Q: The target is a polymerase beta nucleotidyltransferase domain-containing protein from Ignavibacteriota.

Target sequence: MQNKALNIINEINKVLEETYSDFKGIYFFGSQSKNINPIESDYDLALIFSRKIDRKFKNEIIDLIYGFDLKYEVVLDVKIFSESEIKNPITPFRRKIKNEGFFYGV

Starting antibody Fv: VH: EVQLVESGGGLVQPGGSLRLSCAASGFTVNGFLIHWVRQAPGKGLEWVASIMPIVSFTSYADSVKGRFTISADTSKNTAYLQMNSLRAEDTAVYYCARTASLYDSSTGYYYYAMVYWGQGTLVTVSS VL: DIQMTQSPSSLSASVGDRVTITCRASQSNIRNLAWYQQKPGKAPKLLIYSADILHSGVPSRFSGSRSGTDFTLTISSLQPEDFATYYCQQRSGSPYTFGQGTKVEIK

A: All structures and binding effects discussed here are computed predictions rather than measurements.

Q: Numbering each chain sequentially, the first mutant is heavy-chain A100S in CDR-H3, where alanine only grazes target D63. How does it fare?

A: It scores above the starting design and becomes the current lead. Serine adds a hydroxyl but still only grazes D63, so the contacts do not explain the gain.

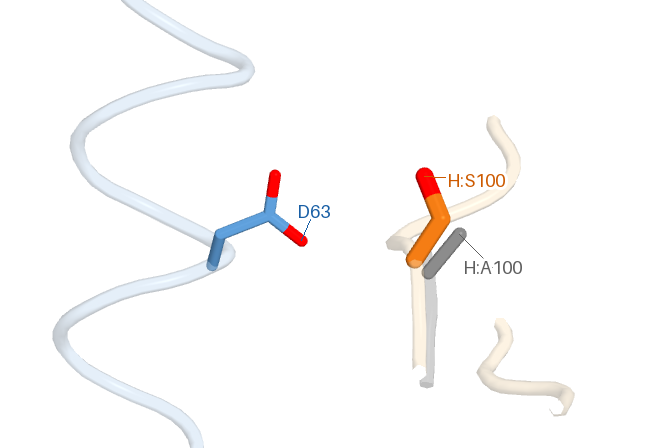
Heavy-chain A100S beside target D63, with the old side chain gray, the new one orange and the target blue. The close-ups each come from a single predicted structure, whose polar contacts are dashed; the discussion ignores those that don't recur across predictions.

Q: What about heavy-chain F32Y with Y112F? F32, in CDR-H1, rests against target D63, and Y112, in CDR-H3, against target I62 and Y66.

A: The calculation favors the pair, and both join the lead. Each ring keeps its partners, while heavy-chain S101 gains contact with target I62 and a hydrogen bond to the target's N59 backbone. Phenylalanine may suit the nonpolar I62 surface, and tyrosine the polar surroundings of D63, but their contributions cannot be separated.

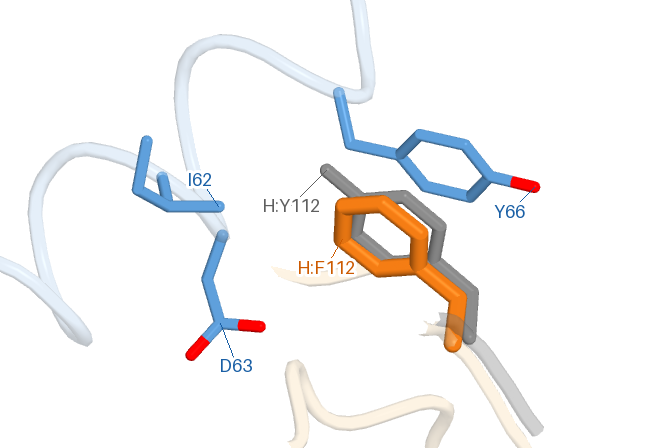
Heavy-chain Y112F with target I62, D63 and Y66.

Q: Next come heavy-chain I54P and light-chain R31H and Y96Q. I54, in CDR-H2, meets target V15 and L64. In the current lead, R31 has no steady contact, and Y96 brushes target Y66.

A: This mutant scores below the lead. Proline only skims V15, and neither new light-chain residue engages the target. Proline's rigid backbone may disturb the loop, though the other substitutions could share the blame.

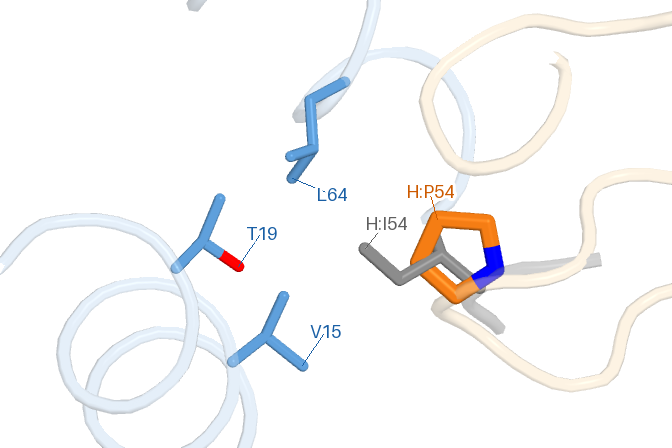
Heavy-chain I54P with target V15, T19 and L64.

Q: And heavy-chain L33I with V55T? L33, in CDR-H1, lies against target Y66 and L70. V55, in CDR-H2, contacts target G67, F68 and K71, and its backbone hydrogen-bonds to K71.

A: The calculation disfavors them. I33 adds G67, but T55 retains only F68 and the backbone bond. Heavy-chain I54 also loses target L64, and heavy-chain S101 its bond to target N59. Threonine's hydroxyl may fit valine's nonpolar site poorly, or isoleucine's different branching may shift the loops.

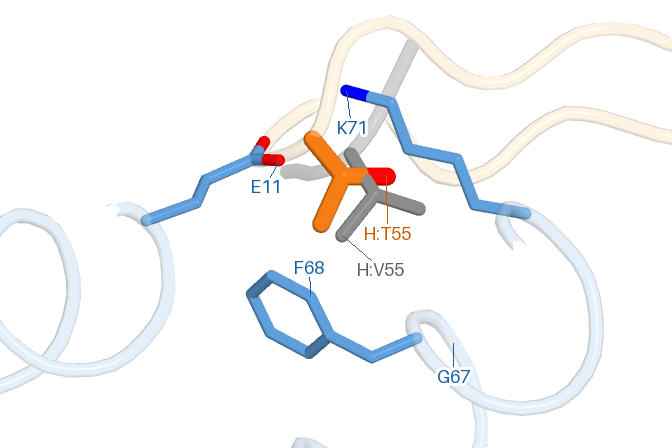
Heavy-chain V55T with target E11, G67, F68 and K71.

Q: What does heavy-chain S56D do? This CDR-H2 serine has no lasting contact with the target.

A: It scores about level with the lead and is not kept. Aspartate finds no partner either, which probably explains why the added charge matters little.

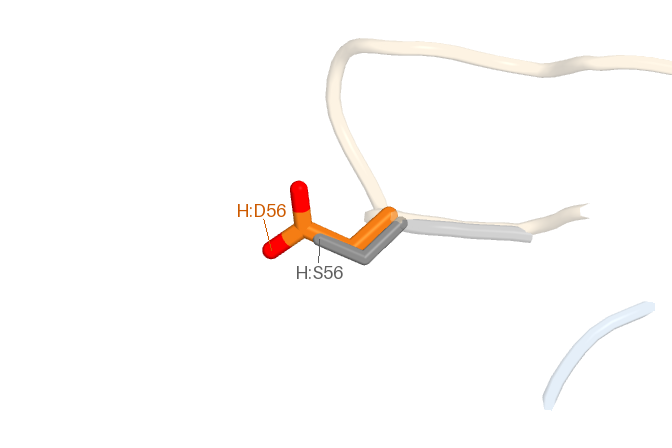
Heavy-chain S56D, with no target residue near enough to draw.

Q: How about heavy-chain I54A alone, trimming the side chain that meets target V15 and L64?

A: The calculation has no clear preference, so the lead stands. Alanine keeps just a faint contact with V15, suggesting that isoleucine's packing is dispensable. Lost bulk alone is therefore an unlikely explanation for the earlier proline mutant.

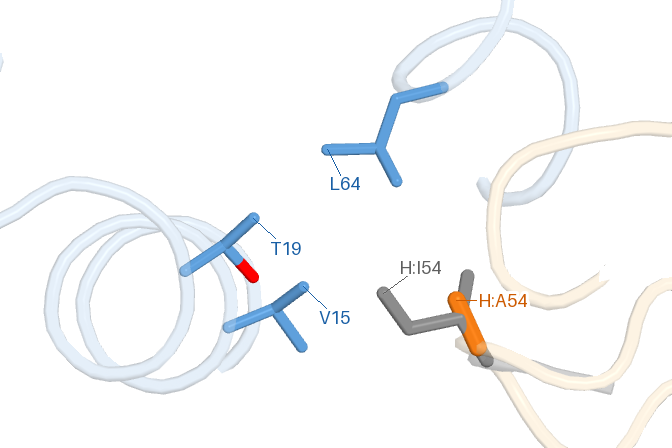
Heavy-chain I54A with target V15, T19 and L64.

Q: Suppose heavy-chain I54A comes with heavy-chain G31T and light-chain P95I. G31, in CDR-H1, lightly touches target D63 and L64, while P95, in CDR-L3, has no steady contact.

A: That combination scores above the lead, and all three substitutions carry forward. T31 settles against L64, A54 grazes V15 and L64, and I95 stays unengaged. Light-chain R91 gains contact with target Y66. Since I54A alone is neutral, threonine's added packing or an indirect effect of P95I may be responsible.

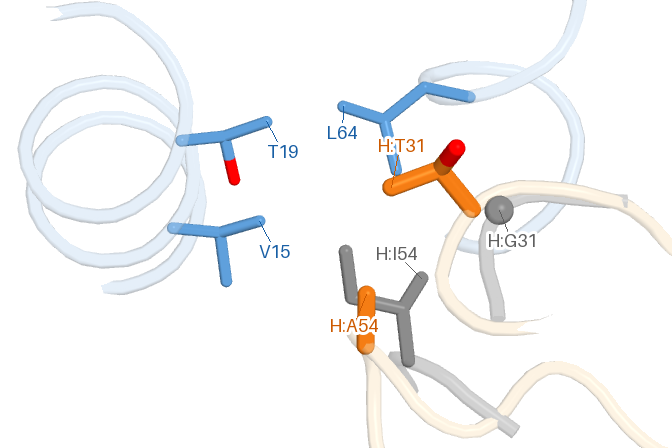
Heavy-chain I54A and G31T with target V15, T19 and L64.

Q: What happens with heavy-chain T31W and M52Y? Both existing residues contact target L64, and M52, in CDR-H2, also covers target G67.

A: The mutant scores far below the current lead. W31 adds target V15, while Y52 adds target L70 and hydrogen bonds to the target backbone at D63 and L64. However, heavy-chain V55 trades its backbone bond to target K71 for simple contact, and light-chain R91 loses its packing against target Y66. The large rings may push their neighbors out of position.

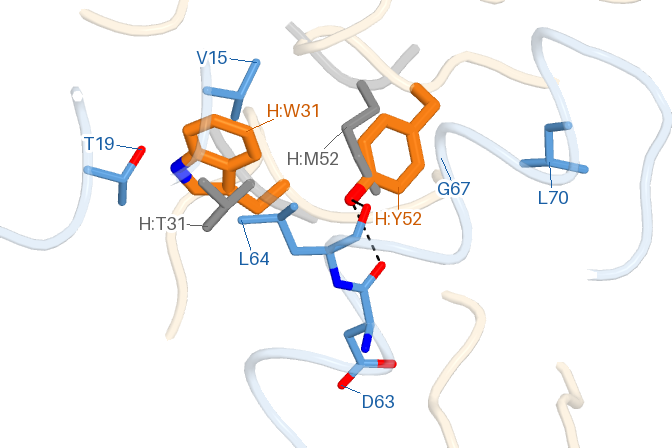
Heavy-chain M52Y and T31W with target V15, T19, D63, L64, G67 and L70.

Q: Consider heavy-chain T99I and S101A with light-chain G93L. In CDR-H3, T99 contacts target Y66, and S101 hydrogen-bonds to target D63 and the N59 backbone. G93 skims target L70 and E73.

A: The result is roughly a tie, leaving the lead unchanged. I99 keeps Y66. A101 loses the hydroxyl's bonds but retains its backbone bond to D63 and meets target I62. L93 rests against E73, and light-chain Y96 gains a hydrogen bond to Y66. Gains may offset losses.

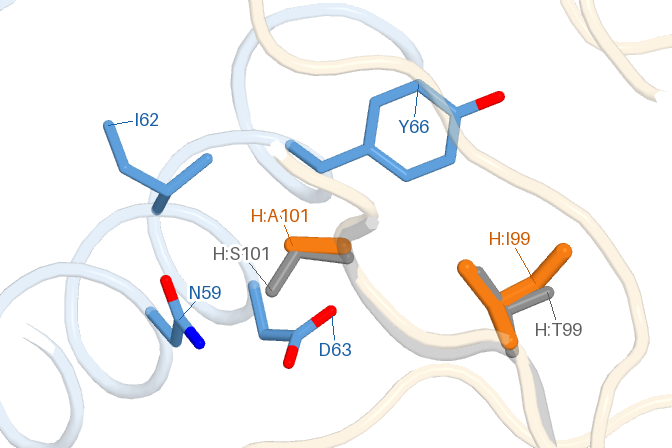
Heavy-chain S101A and T99I with target N59, I62, D63 and Y66.

Q: What of heavy-chain F57M, S101G and F112L? F57, in CDR-H2, lies along target L70 and K71, S101 makes the bonds just described, and F112 spans target I62 and Y66.

A: They are strongly disfavored by the calculation. M57 keeps its partners, but G101 holds only the backbone bond to target D63, and L112 loses I62. Heavy-chain T99 lets go of Y66, and heavy-chain Y103 and Y110 of target R55. A flexible glycine combined with a smaller side chain at 112 may loosen CDR-H3.

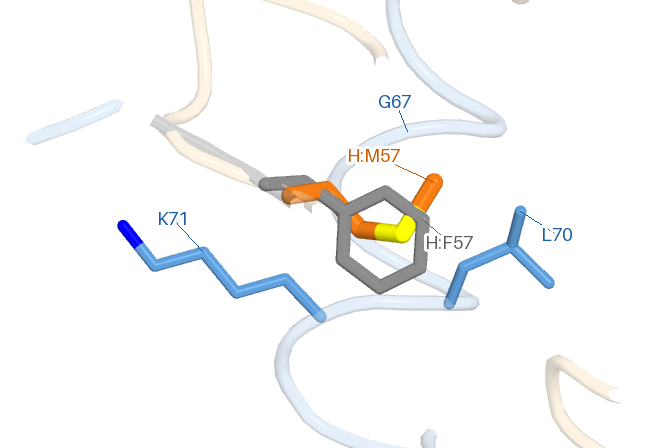
Heavy-chain F57M with target G67, L70 and K71.

Q: How does light-chain Y96D fare? This CDR-L3 tyrosine just brushes target Y66 and L70.

A: It scores about the same as the lead and is set aside. Aspartate makes no steady contact, and light-chain R91 loses its hydrogen bond and packing with Y66. Those interactions appear to add little to predicted binding.

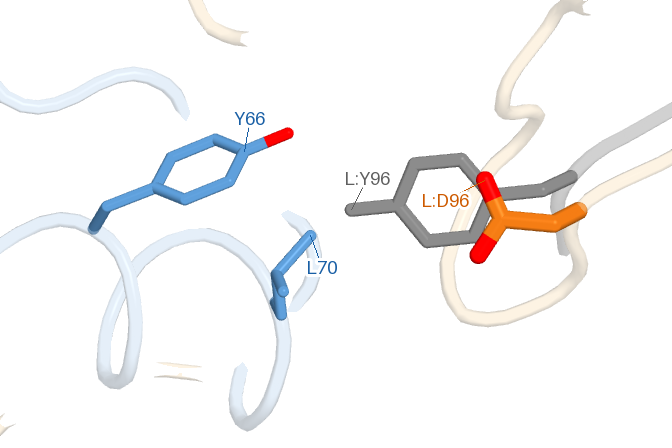
Light-chain Y96D with target Y66 and L70.

Q: Now take heavy-chain R98K and F112L with light-chain R91S. R98 has no steady contact, F112 meets target I62 and Y66, and R91 contacts target Y66 and L70, hydrogen-bonding to Y66.

A: This mutant is neither favored nor disfavored, so the lead stays. K98 remains unengaged, L112 keeps only Y66, and S91 scarcely reaches it. Light-chain Y96 gains a bond to Y66, while heavy-chain Y110 loses its bond to target N59. F112L seems tolerable here, with heavy-chain S101 intact.

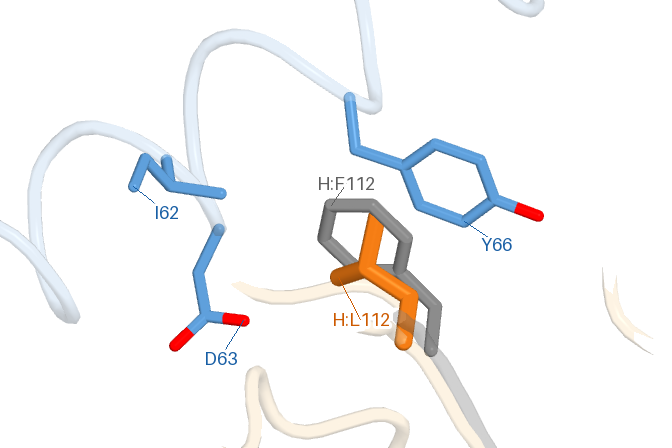
Heavy-chain F112L with target I62, D63 and Y66.

Q: What if light-chain R91S instead accompanies heavy-chain T31I and F57M? T31 sits against target L64, and F57 against target L70 and K71.

A: The mutant scores on a par with the lead and is not adopted. I31 adds target E60, M57 preserves the ring's contacts, and S91 disengages. Heavy-chain V55 also settles against K71. With F57M and F112L each tolerated in other company, suspicion for their earlier large drop falls on heavy-chain S101G or on the combination.

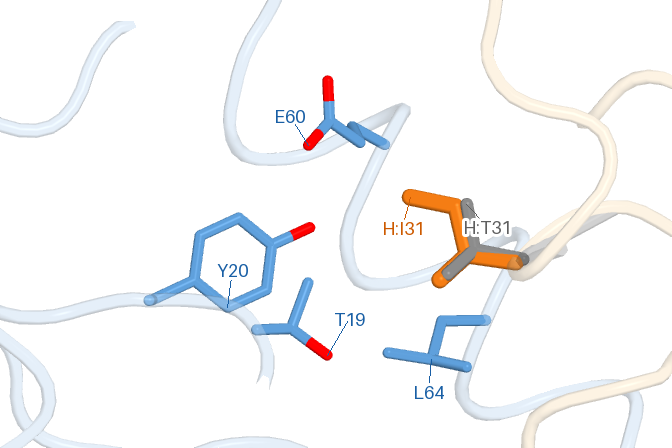
Heavy-chain T31I with target T19, Y20, E60 and L64.

Q: And heavy-chain M52H, V55L and Y110I? M52 covers target L64 and G67. V55 meets target G67 and F68, with a backbone bond to K71. Y110, in CDR-H3, hydrogen-bonds to target R55 and N59 and leans on N59 and I62.

A: Together they score below the lead. H52 keeps its contacts and bonds to the L64 backbone, as does heavy-chain T31. But L55 loses the K71 bond, and I110 retains only I62. Heavy-chain S101 loses its N59 bond, and heavy-chain Y103 its R55 contact. Isoleucine cannot replace tyrosine's hydrogen bonding, a plausible cause that this mutant does not isolate.

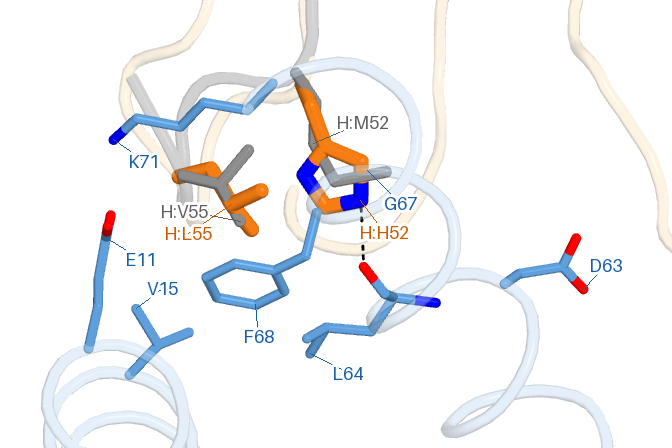
Heavy-chain V55L and M52H with target E11, V15, D63, L64, G67, F68 and K71.

Q: How about heavy-chain Y32Q and F112R with light-chain R91N? On the target, Y32 contacts D63, F112 contacts I62 and Y66, and R91 contacts Y66 and L70.

A: The calculation rates it about even with the lead, which stays. Q32 hydrogen-bonds to D63, R112 keeps only Y66, and N91 retains just a bond to Y66. Heavy-chain R98 gains a salt bridge to D63, and light-chain N32 a bond to Y66. These polar gains may balance the contacts that CDR-H3 loses with target R55 and the N59 backbone.

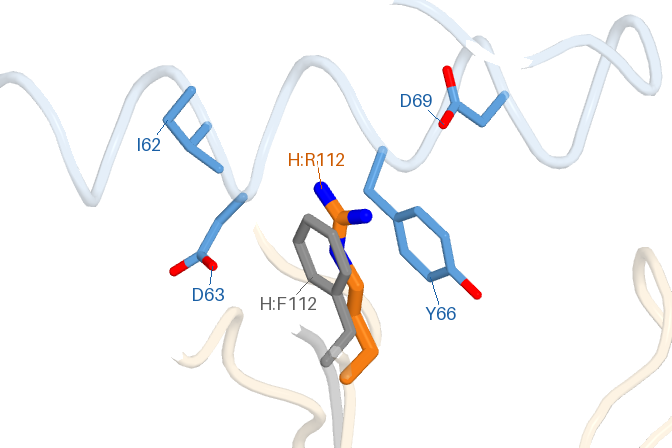
Heavy-chain F112R with target I62, D63, Y66 and D69.

Q: Which design comes out best overall?

A: The current lead, carrying heavy-chain G31T, F32Y, I54A, A100S and Y112F plus light-chain P95I. It scores far above the start, and its interface is predicted with confidence.

Final sequence: VH: EVQLVESGGGLVQPGGSLRLSCAASGFTVNTYLIHWVRQAPGKGLEWVASIMPAVSFTSYADSVKGRFTISADTSKNTAYLQMNSLRAEDTAVYYCARTSSLYDSSTGYYYFAMVYWGQGTLVTVSS VL: DIQMTQSPSSLSASVGDRVTITCRASQSNIRNLAWYQQKPGKAPKLLIYSADILHSGVPSRFSGSRSGTDFTLTISSLQPEDFATYYCQQRSGSIYTFGQGTKVEIK

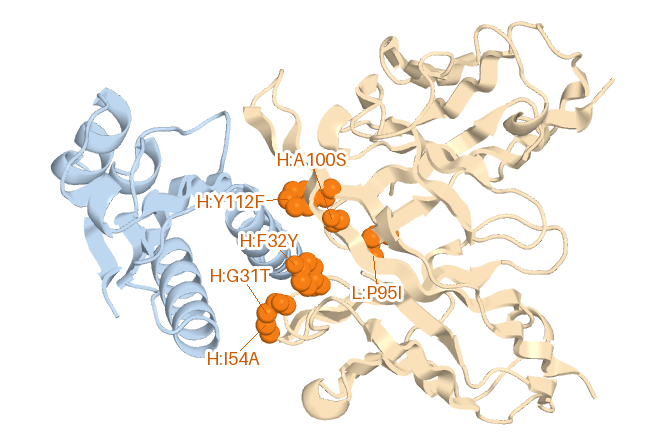
The final complex, with the target pale blue, the binder pale orange and side chains that differ from the start as orange spheres.

Q: What does this target want from a binder?

A: The predictions favor a mostly heavy-chain grip along the target's helical stretch from R55 to K71. Its nonpolar surface, formed by L64, Y66, G67, F68 and L70, takes hydrophobic side chains at heavy-chain L33, M52, V55 and F57, with compact threonines at 31 and 99. The backbone of heavy-chain V55 also bonds to target K71.

Around target R55, N59 and D63, the favored design uses hydrogen bonds from heavy-chain S101 and Y110 and aromatic contacts from heavy-chain Y32 and Y103. Heavy-chain F112 bridges target I62 and Y66, though leucine and arginine are tolerated in some combinations. Heavy-chain 54 and 56 and light-chain 91 and 96 also leave room for change.

The calculation disfavors heavy-chain changes that put large rings at both 31 and 52, proline at 54 or glycine at 101, or that replace V55 or Y110. Each warning comes from a combined mutant, so individual blame is uncertain. Overall, the predictions favor modest substitutions that preserve the fit of the heavy-chain loops, since extra contacts alone do not ensure a gain.